Nanobody variants against a Streptomycetaceae carrier domain

An aspartate sits in a surface loop of the target, a carrier domain-containing protein from Streptomycetaceae, and the starting nanobody gathers its CDR2 loop around it. All structures and outcomes here are computed, so each verdict rests on a predicted interface and none on an experiment.

Target sequence: MGESFVLNAESDEPTPTEARVTAIWAEVLQHDAFGPDDNFFAVGGHSMTATLVTYQLRDEWGVEFPLTLIFEHSTVRELASMIDRAKAEAVDSDTVTG

Starting binder: EVQLLESGGGLVQPGGSLRLSCAASYFPFSYYPMSWVRQAPGKGPEWVSAISGFMGTTDYADSVKGRFTISRDNSKNTLYLQMNSLRAEDTAVYYCAKLRNWSSRTISYRGQGTLVTVSS

In silico complex, binder last:
């Protein structure tokens, strides 16, 4: 019997980006039967819905994410982390001081 | 740390009903799907039911479908299992579980359980 291999070190509070990605997934998939580490395609995702999610992510963050995005970052947590990294890199470019 | 506290177990006759409750704390309850798992004496654990965080999507094991109803009240951070038409084979310790993965039913935390005994 597999005991729970609980990942107690990770935060249980969703980041703002995770919350928004979750909402976008739920809207496109028409259900929210997934956690932040579920693979998009394992919870009812397909190529068409992956494309729709990508377009909504583009609209939300104003970034032209590639249509392969969901295949490369297939969970809410992975997607949110990538988006936050992209935002941090853009801020660093804008804050040149010297 | 996550805390899940089950209650509502007890002794009930076959055909009877019980409602289990699970008080959740120290995590954003509505963000996570939740599940009930049971373990009968001398048996391995058996998944019973799951419910999504906020849209109310539910799923049930075939053995309980039509007899058990999972629900949650996000304003009270409480998960429920209404058990009707109970049978002797439903005798088990019932655990509330916070799901990590819906598709694989992987849990990140499980409570201490509440005993349900169905006997004449």
């Amino acid at each position: 019997m597999g005991e729970s291999f609980v990942l107690n070190a990770e935060s249980d509070e969703p980041t703002p980006t995770e919350a928004r990605v979750t909402a976008i997934w739920a809207e496109v998939l028409q259900h929210d039967a997934f956690g932040p580490d579920d693979n998009f395609f394992a919870v009812g995702g397909h190529s068409m819905t992956a494309t729709l999610v990508t377009y909504q992510l583009r609209d939300e963050w104003g970034v032209e994410f590639p249509l392969t995005l969901i295949f490369e970052h297939s969970t809410v947590r992975e997607l949110a982390s990538m988006i936050d990294r992209a935002k941090a890199e853009a801020v660093d470019s804008d804050t040149v001081t010297g | 740390e996550v805390q899940l506290l089950e209650s509502g177990g007890g002794l009930v006759q076959p055909g009877g009903s019980l409602r289990l409750s699970c008080a959740a704390s120290y995590f954003p309850f509505s963000y996570y799907p939740m599940s009930w798992v049971r373990q009968a004496p001398g048996k391995g654990p058996e998944w019973v039911s799951a419910i999504s965080g906020f849209m109310g999507t539910t799923d049930y094991a075939d053995s309980v479908k039509g007899r058990f109803t999972i629900s949650r009240d996000n304003s009270k951070n409480t998960l429920y299992l209404q058990m009707n038409s109970l049978r002797a084979e439903d005798t088990a310790v019932y655990y509330c579980a916070k799901l990590r993965n819906w598709s694989s039913r992987t849990i990140s935390y499980r409570g201490q359980g509440t005993l349900v005994t169905v006997s004449s």

That aspartate is target D32. Nearby, the binder's CDR3 meets target D37 and D38, while CDR1 lies over target D12, P14 and P36. Residues are numbered sequentially along each chain, not by an antibody scheme. Each mutant is compared with its parent, the best design up to that point.

Is the P33→R/S52→E mutant predicted to bind worse than the parent? Yes, far worse. In the parent, binder P33 rests against target F34 and G35, and binder S52 hydrogen bonds to target D32. The mutant has no reliable placement on the target. A glutamate may repel the aspartate, and an arginine may crowd the proline's spot, but the two effects cannot be separated.

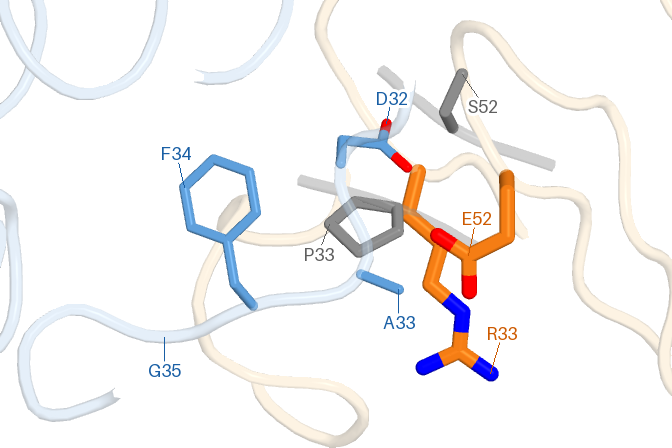
The P33→R/S52→E changes, with old side chains in gray, new ones in orange, and target D32, A33, F34 and G35 in blue. The close-ups each come from a single predicted structure, whose polar contacts are dashed; the discussion ignores those that don't recur across predictions.

Is it correct to say that S103→R outperforms the parent in predicted binding? No, it underperforms by a wide margin. Binder S103 in CDR3 hydrogen bonds to target D38 through both backbone and side chain, whereas the arginine mutant yields no trustworthy complex. An opposite charge looks attractive beside an aspartate, but a short hydroxyl probably fits where a long side chain cannot.

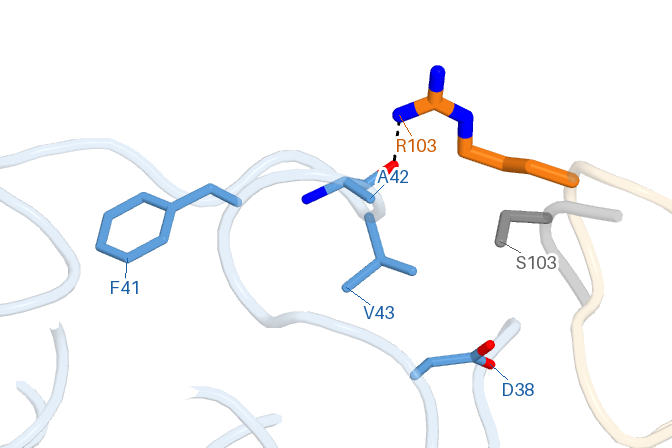
The S103→R change beside target D38, F41, A42 and V43.

True or false: with P28→R, the binder is no longer expected to bind as well as the parent? True, and the drop is large. Binder P28 in CDR1 lies against target D12, E13 and P14, and with arginine there the binding mode becomes uncertain. Despite the acidic neighbours, this position seems to prefer a compact residue.

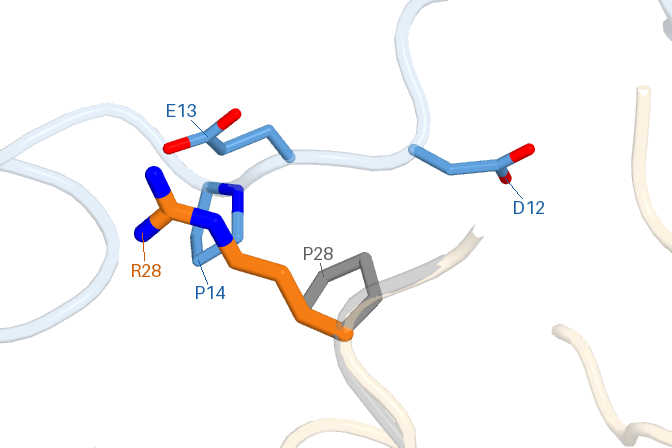
The P28→R mutant laid onto the parent's pose, near target D12, E13 and P14.

Does S103→F make predicted binding worse than the parent's? Yes, much worse. Phenylalanine removes the hydroxyl that bonds to target D38, and no dependable arrangement of the two proteins emerges. A bulky, nonpolar ring is probably a poor partner for that carboxylate.

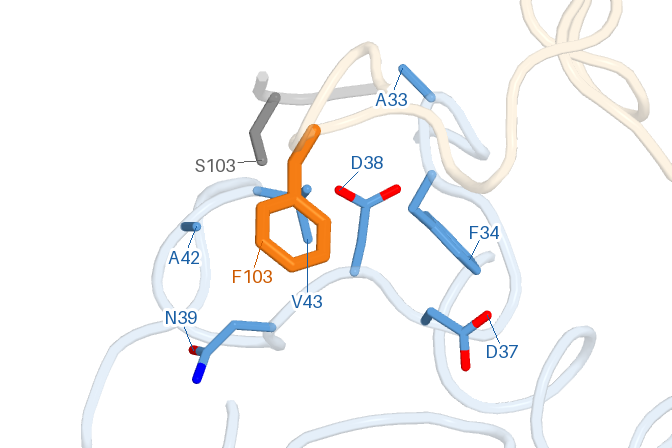
The S103→F mutant laid onto the parent's pose, with target residues including D37, D38, N39 and A42.

Is it fair to say that N101→S outperforms the parent? Yes, it is predicted to bind better. Binder N101 in CDR3 hydrogen bonds to the backbone of target D37, while the shorter serine bonds to target D38. The binder shifts, and its R100 gains a backbone-to-backbone hydrogen bond with target D37. In CDR1, Y32 trades packing on target D12 for P14, P28 leaves target E13, and Y31 leaves target P14. The smaller side chain may let CDR3 sit more snugly along the acidic loop. N101→S is carried forward.

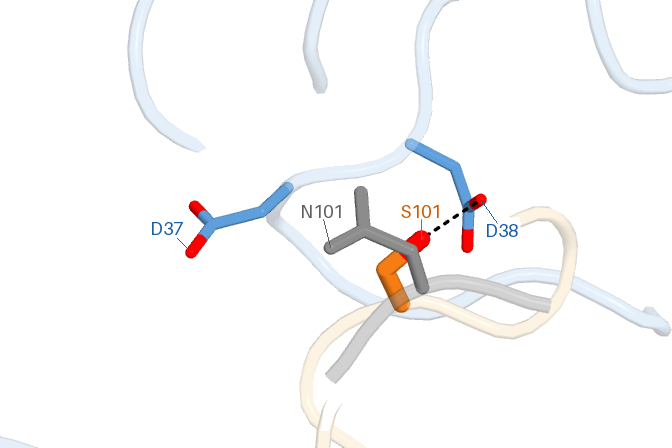
The N101→S change beside target D37 and D38.

True or false: with G53→P, modelled binding falls below the parent's? False; it improves. Binder G53 in CDR2 makes a backbone hydrogen bond to target D32, and proline presses against that residue instead. Binder P28 gains contact with target D12 and E13, and binder Y31 replaces Y32 against target P14, while binder F54 and M55 lose packing on target D32 and Q30, respectively. Proline may stiffen CDR2 in a useful shape, outweighing the lost bond. G53→P joins the parent.

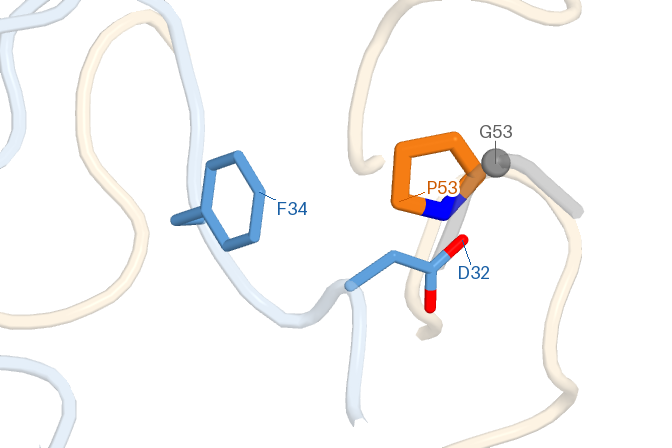
The G53→P change next to target D32 and F34.

Is the Y32→H mutant expected to bind worse than the parent? Yes, it is worse. Binder Y32 in CDR1 hydrogen bonds to the backbone of target D12 and leans on target D12 and P36, whereas histidine only grazes D12. The binder moves, its P33 and S103 lose contact with target F34 and A42, respectively, and its M55 reaches target Q30. The smaller, more polar ring probably fills this space less well.

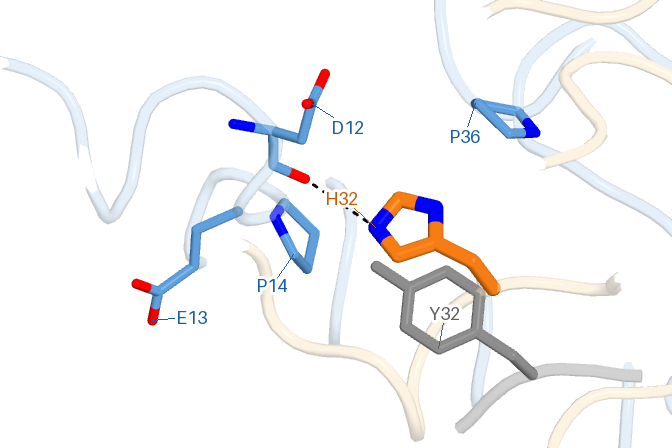
The Y32→H change among target D12, E13, P14 and P36.

Is it correct that R100→Y beats the parent in computed binding? No, it falls far short. Binder R100 in CDR3 lies along target D37, holding it with a salt bridge and a hydrogen bond between backbones. With tyrosine, the complex cannot be modelled with confidence. Losing the positive charge on this acidic patch is a likely cause.

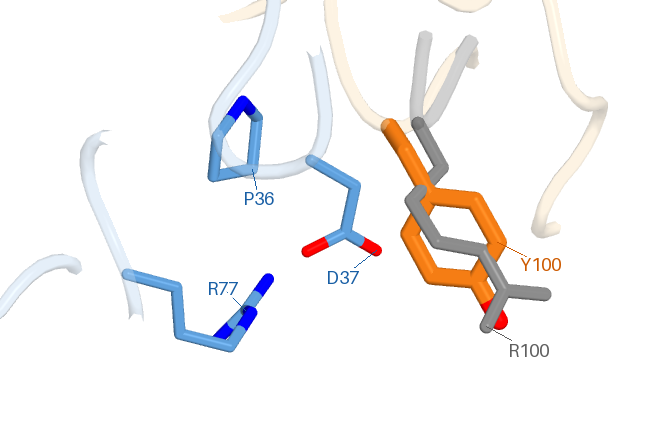
The R100→Y mutant laid onto the parent's pose, near target P36, D37 and R77.

True or false: S103→F, now made in the parent carrying S101 and P53, lowers predicted binding? True, by a large margin. Here binder S103 touches target A42 as well as hydrogen bonding to target D38. Phenylalanine again leaves the binder without a convincing placement, which suggests that the intervening changes have made no room for a ring.

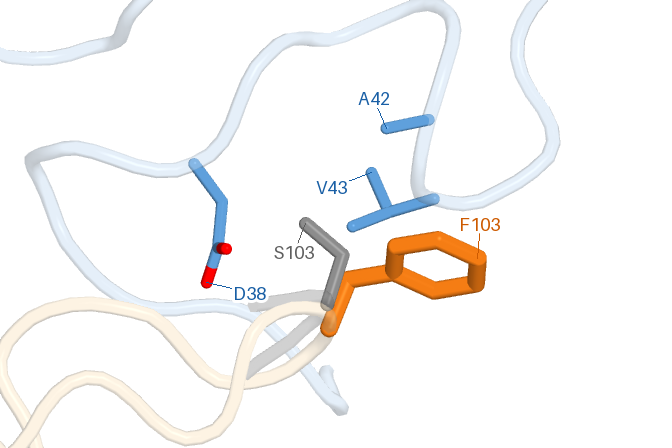
The S103→F change beside target D38, A42 and V43.

Is T57→N/S101→Y predicted to be worse at binding than the parent? Yes, far worse. In the parent, binder T57 in CDR2 touches target A33, and binder S101 hydrogen bonds to target D38. The mutant settles into no clear pose. Tyrosine may be too large for position 101, although this pair alone cannot show which change is responsible.

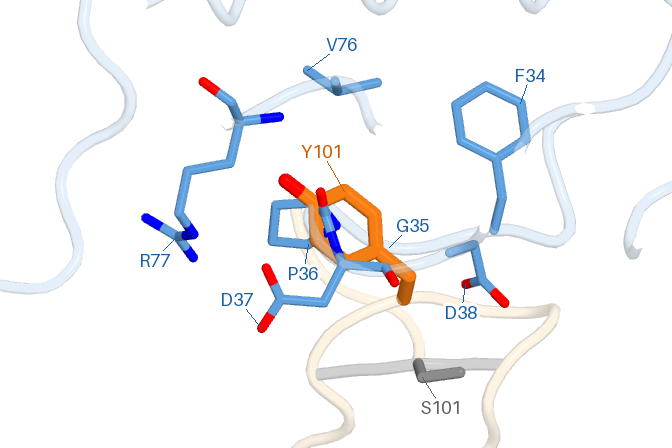
The S101→Y change laid onto the parent's pose, with target residues including P36, D37, D38 and R77.

Is it correct to say that T57→N alone outperforms the parent? No, predicted binding is on par. Like threonine, the asparagine touches target A33. It adds a hydrogen bond to the backbone of target D32, and binder M55 picks up target Q30, yet these contacts bring no clear benefit and the change is not kept. Its neutrality points to S101→Y as the likely source of harm in the preceding pair.

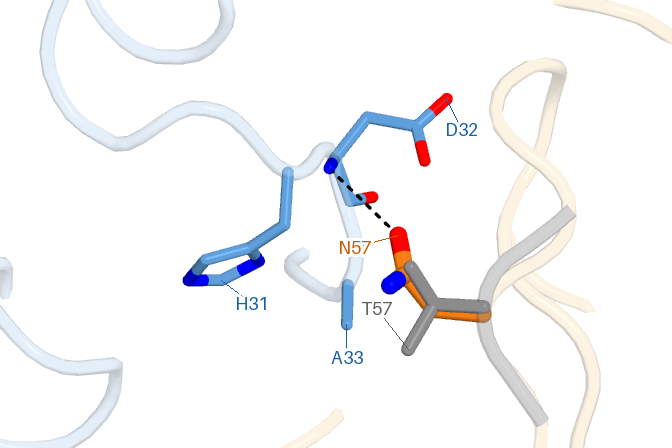
The T57→N change near target H31, D32 and A33.

True or false: with M55→R, the binder no longer matches the parent's predicted binding? True; it does much less well. Both residues, in CDR2, lie against target H31 and D32 and make a backbone hydrogen bond to D32. However, the binder shifts, separating its P28 from target D12 and its S103 from target A42. The local contacts do not explain so large a loss.

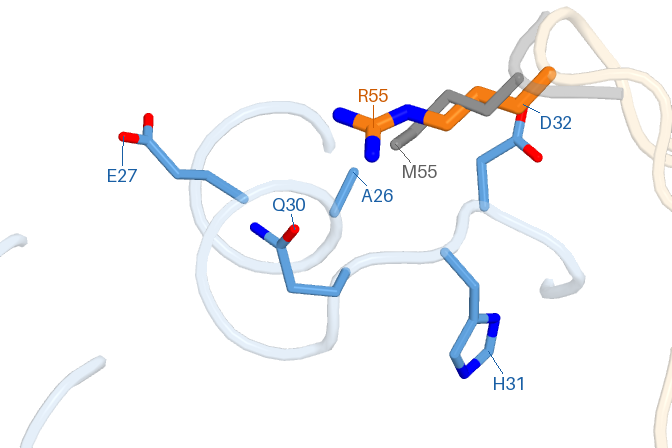
The M55→R change with target A26, E27, Q30, H31 and D32.

Is the P28→T/Y32→F mutant modelled to bind worse than the parent? No, it is better. Binder P28 rests on target D12, E13 and P14, whereas threonine hydrogen bonds to target E13 through backbone and side chain. Binder F32 gives up tyrosine's bond to the target D12 backbone, but stays against target D12 and P36 and adds P14. Binder Y31 also gains target P36, while binder S103 loses target A42. The ring at position 32 seems to matter more than its hydroxyl, though neither change can be credited alone. Both are carried forward.

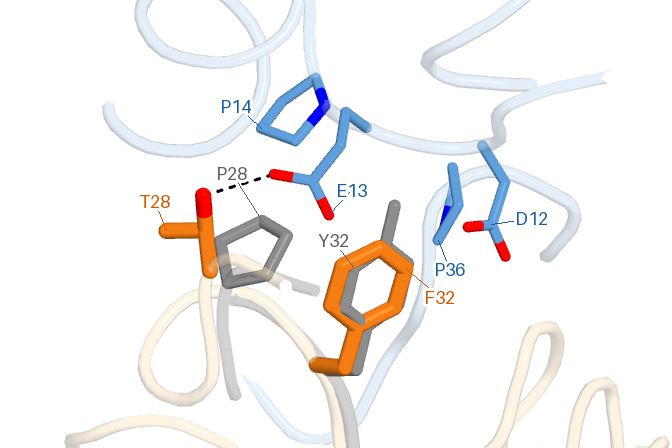
The P28→T/Y32→F changes beside target D12, E13, P14 and P36.

Is it accurate to say that F27→N outperforms the parent? No, it is predicted to bind less well. Binder F27 in CDR1 only brushes target E13, and asparagine makes no lasting contact. Binder T28 loses its backbone bond to target E13 and touches target P14, binder Y31 leaves target P36, and binder W47 gains a backbone hydrogen bond to target E3. The phenylalanine may act indirectly, by supporting the shape of CDR1.

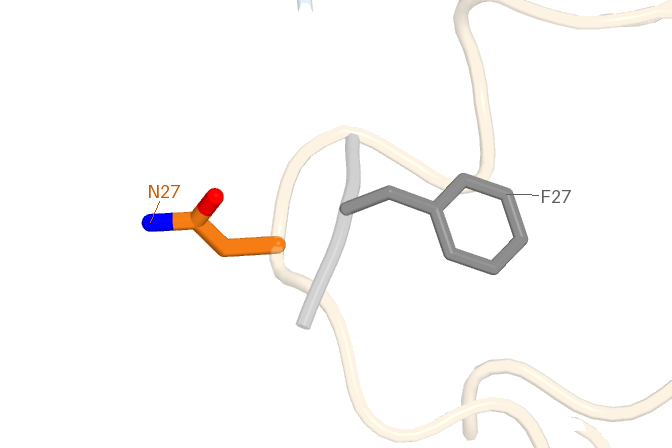
The F27→N change, with the parent laid onto the new pose and no target residue close enough to draw.

True or false: Y31→N leaves expected binding weaker than the parent's? True, far weaker. Binder Y31 in CDR1 spreads across target P14, T22 and P36 and hydrogen bonds to T22. The asparagine mutant cannot be placed reliably. Asparagine can also form hydrogen bonds, but it probably lacks the reach and broad surface of the ring.

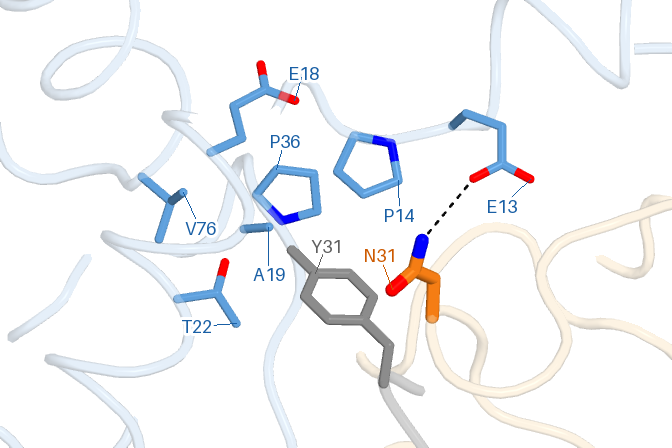
The Y31→N change with target residues including P14, E18, A19, T22 and P36.

Is K98→Y/I107→W predicted to bind worse than the parent? No, it is better. Both changes lie in CDR3. Binder K98 forms a salt bridge with target D12, whereas tyrosine sits against target P14 and P36 and hydrogen bonds to target E18. Binder I107 has no persistent contact, and tryptophan only skims target S4. The binder resettles, bringing its V2 onto target E13 and P14 and its F27 onto target P14. Meanwhile, its T28 loses the bonds to target E13, and its Y31 leaves target P14. Aromatic rings pair well with prolines, which may explain the gain, but neither change is tested alone. Both are kept.

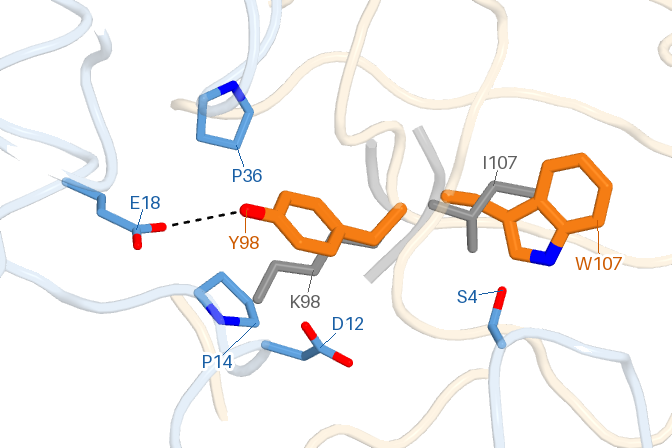
The K98→Y/I107→W changes, with the parent laid onto the new pose, near target S4, D12, P14, E18 and P36.

The best design overall carries P28→T/Y32→F/G53→P/K98→Y/N101→S/I107→W. Its interface is modelled with confidence, and it is predicted to bind far better than the starting binder.

Final binder: EVQLLESGGGLVQPGGSLRLSCAASYFTFSYFPMSWVRQAPGKGPEWVSAISPFMGTTDYADSVKGRFTISRDNSKNTLYLQMNSLRAEDTAVYYCAYLRSWSSRTWSYRGQGTLVTVSS

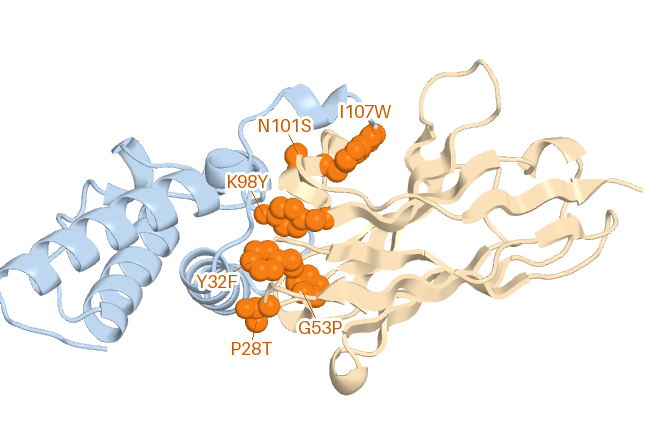
The whole final complex, with the target in pale blue, the binder in pale orange, and side chains that differ from the start as orange spheres.

What does this target want from a binder? At target D37 and D38, the predictions favor a positive charge followed by small hydrogen bond donors. Binder R100 forms salt bridges with target D37 and D12 in the final design, binder S101 and S103 bond to target D38, and binder W102 between them covers target A33 and F34. Around target D32, they favor a CDR2 with serine at 52, proline at 53 and methionine at 55, with the backbones of F54 and M55 supplying hydrogen bonds. Binder position 57 accepts either threonine or asparagine.

Over target P14, P36 and the nearby helix, the predictions favor aromatic side chains, supplied by binder F27, Y31, F32 and Y98, along with a compact residue at binder position 28. They disfavor smaller polar replacements for the CDR1 rings, bulk at binder 101 or 103, tyrosine in place of binder R100, and the P33→R/S52→E pair. They also argue against adding positive charge simply because the site is acidic, since arginine at binder 28, 55 or 103 sharply lowers predicted binding.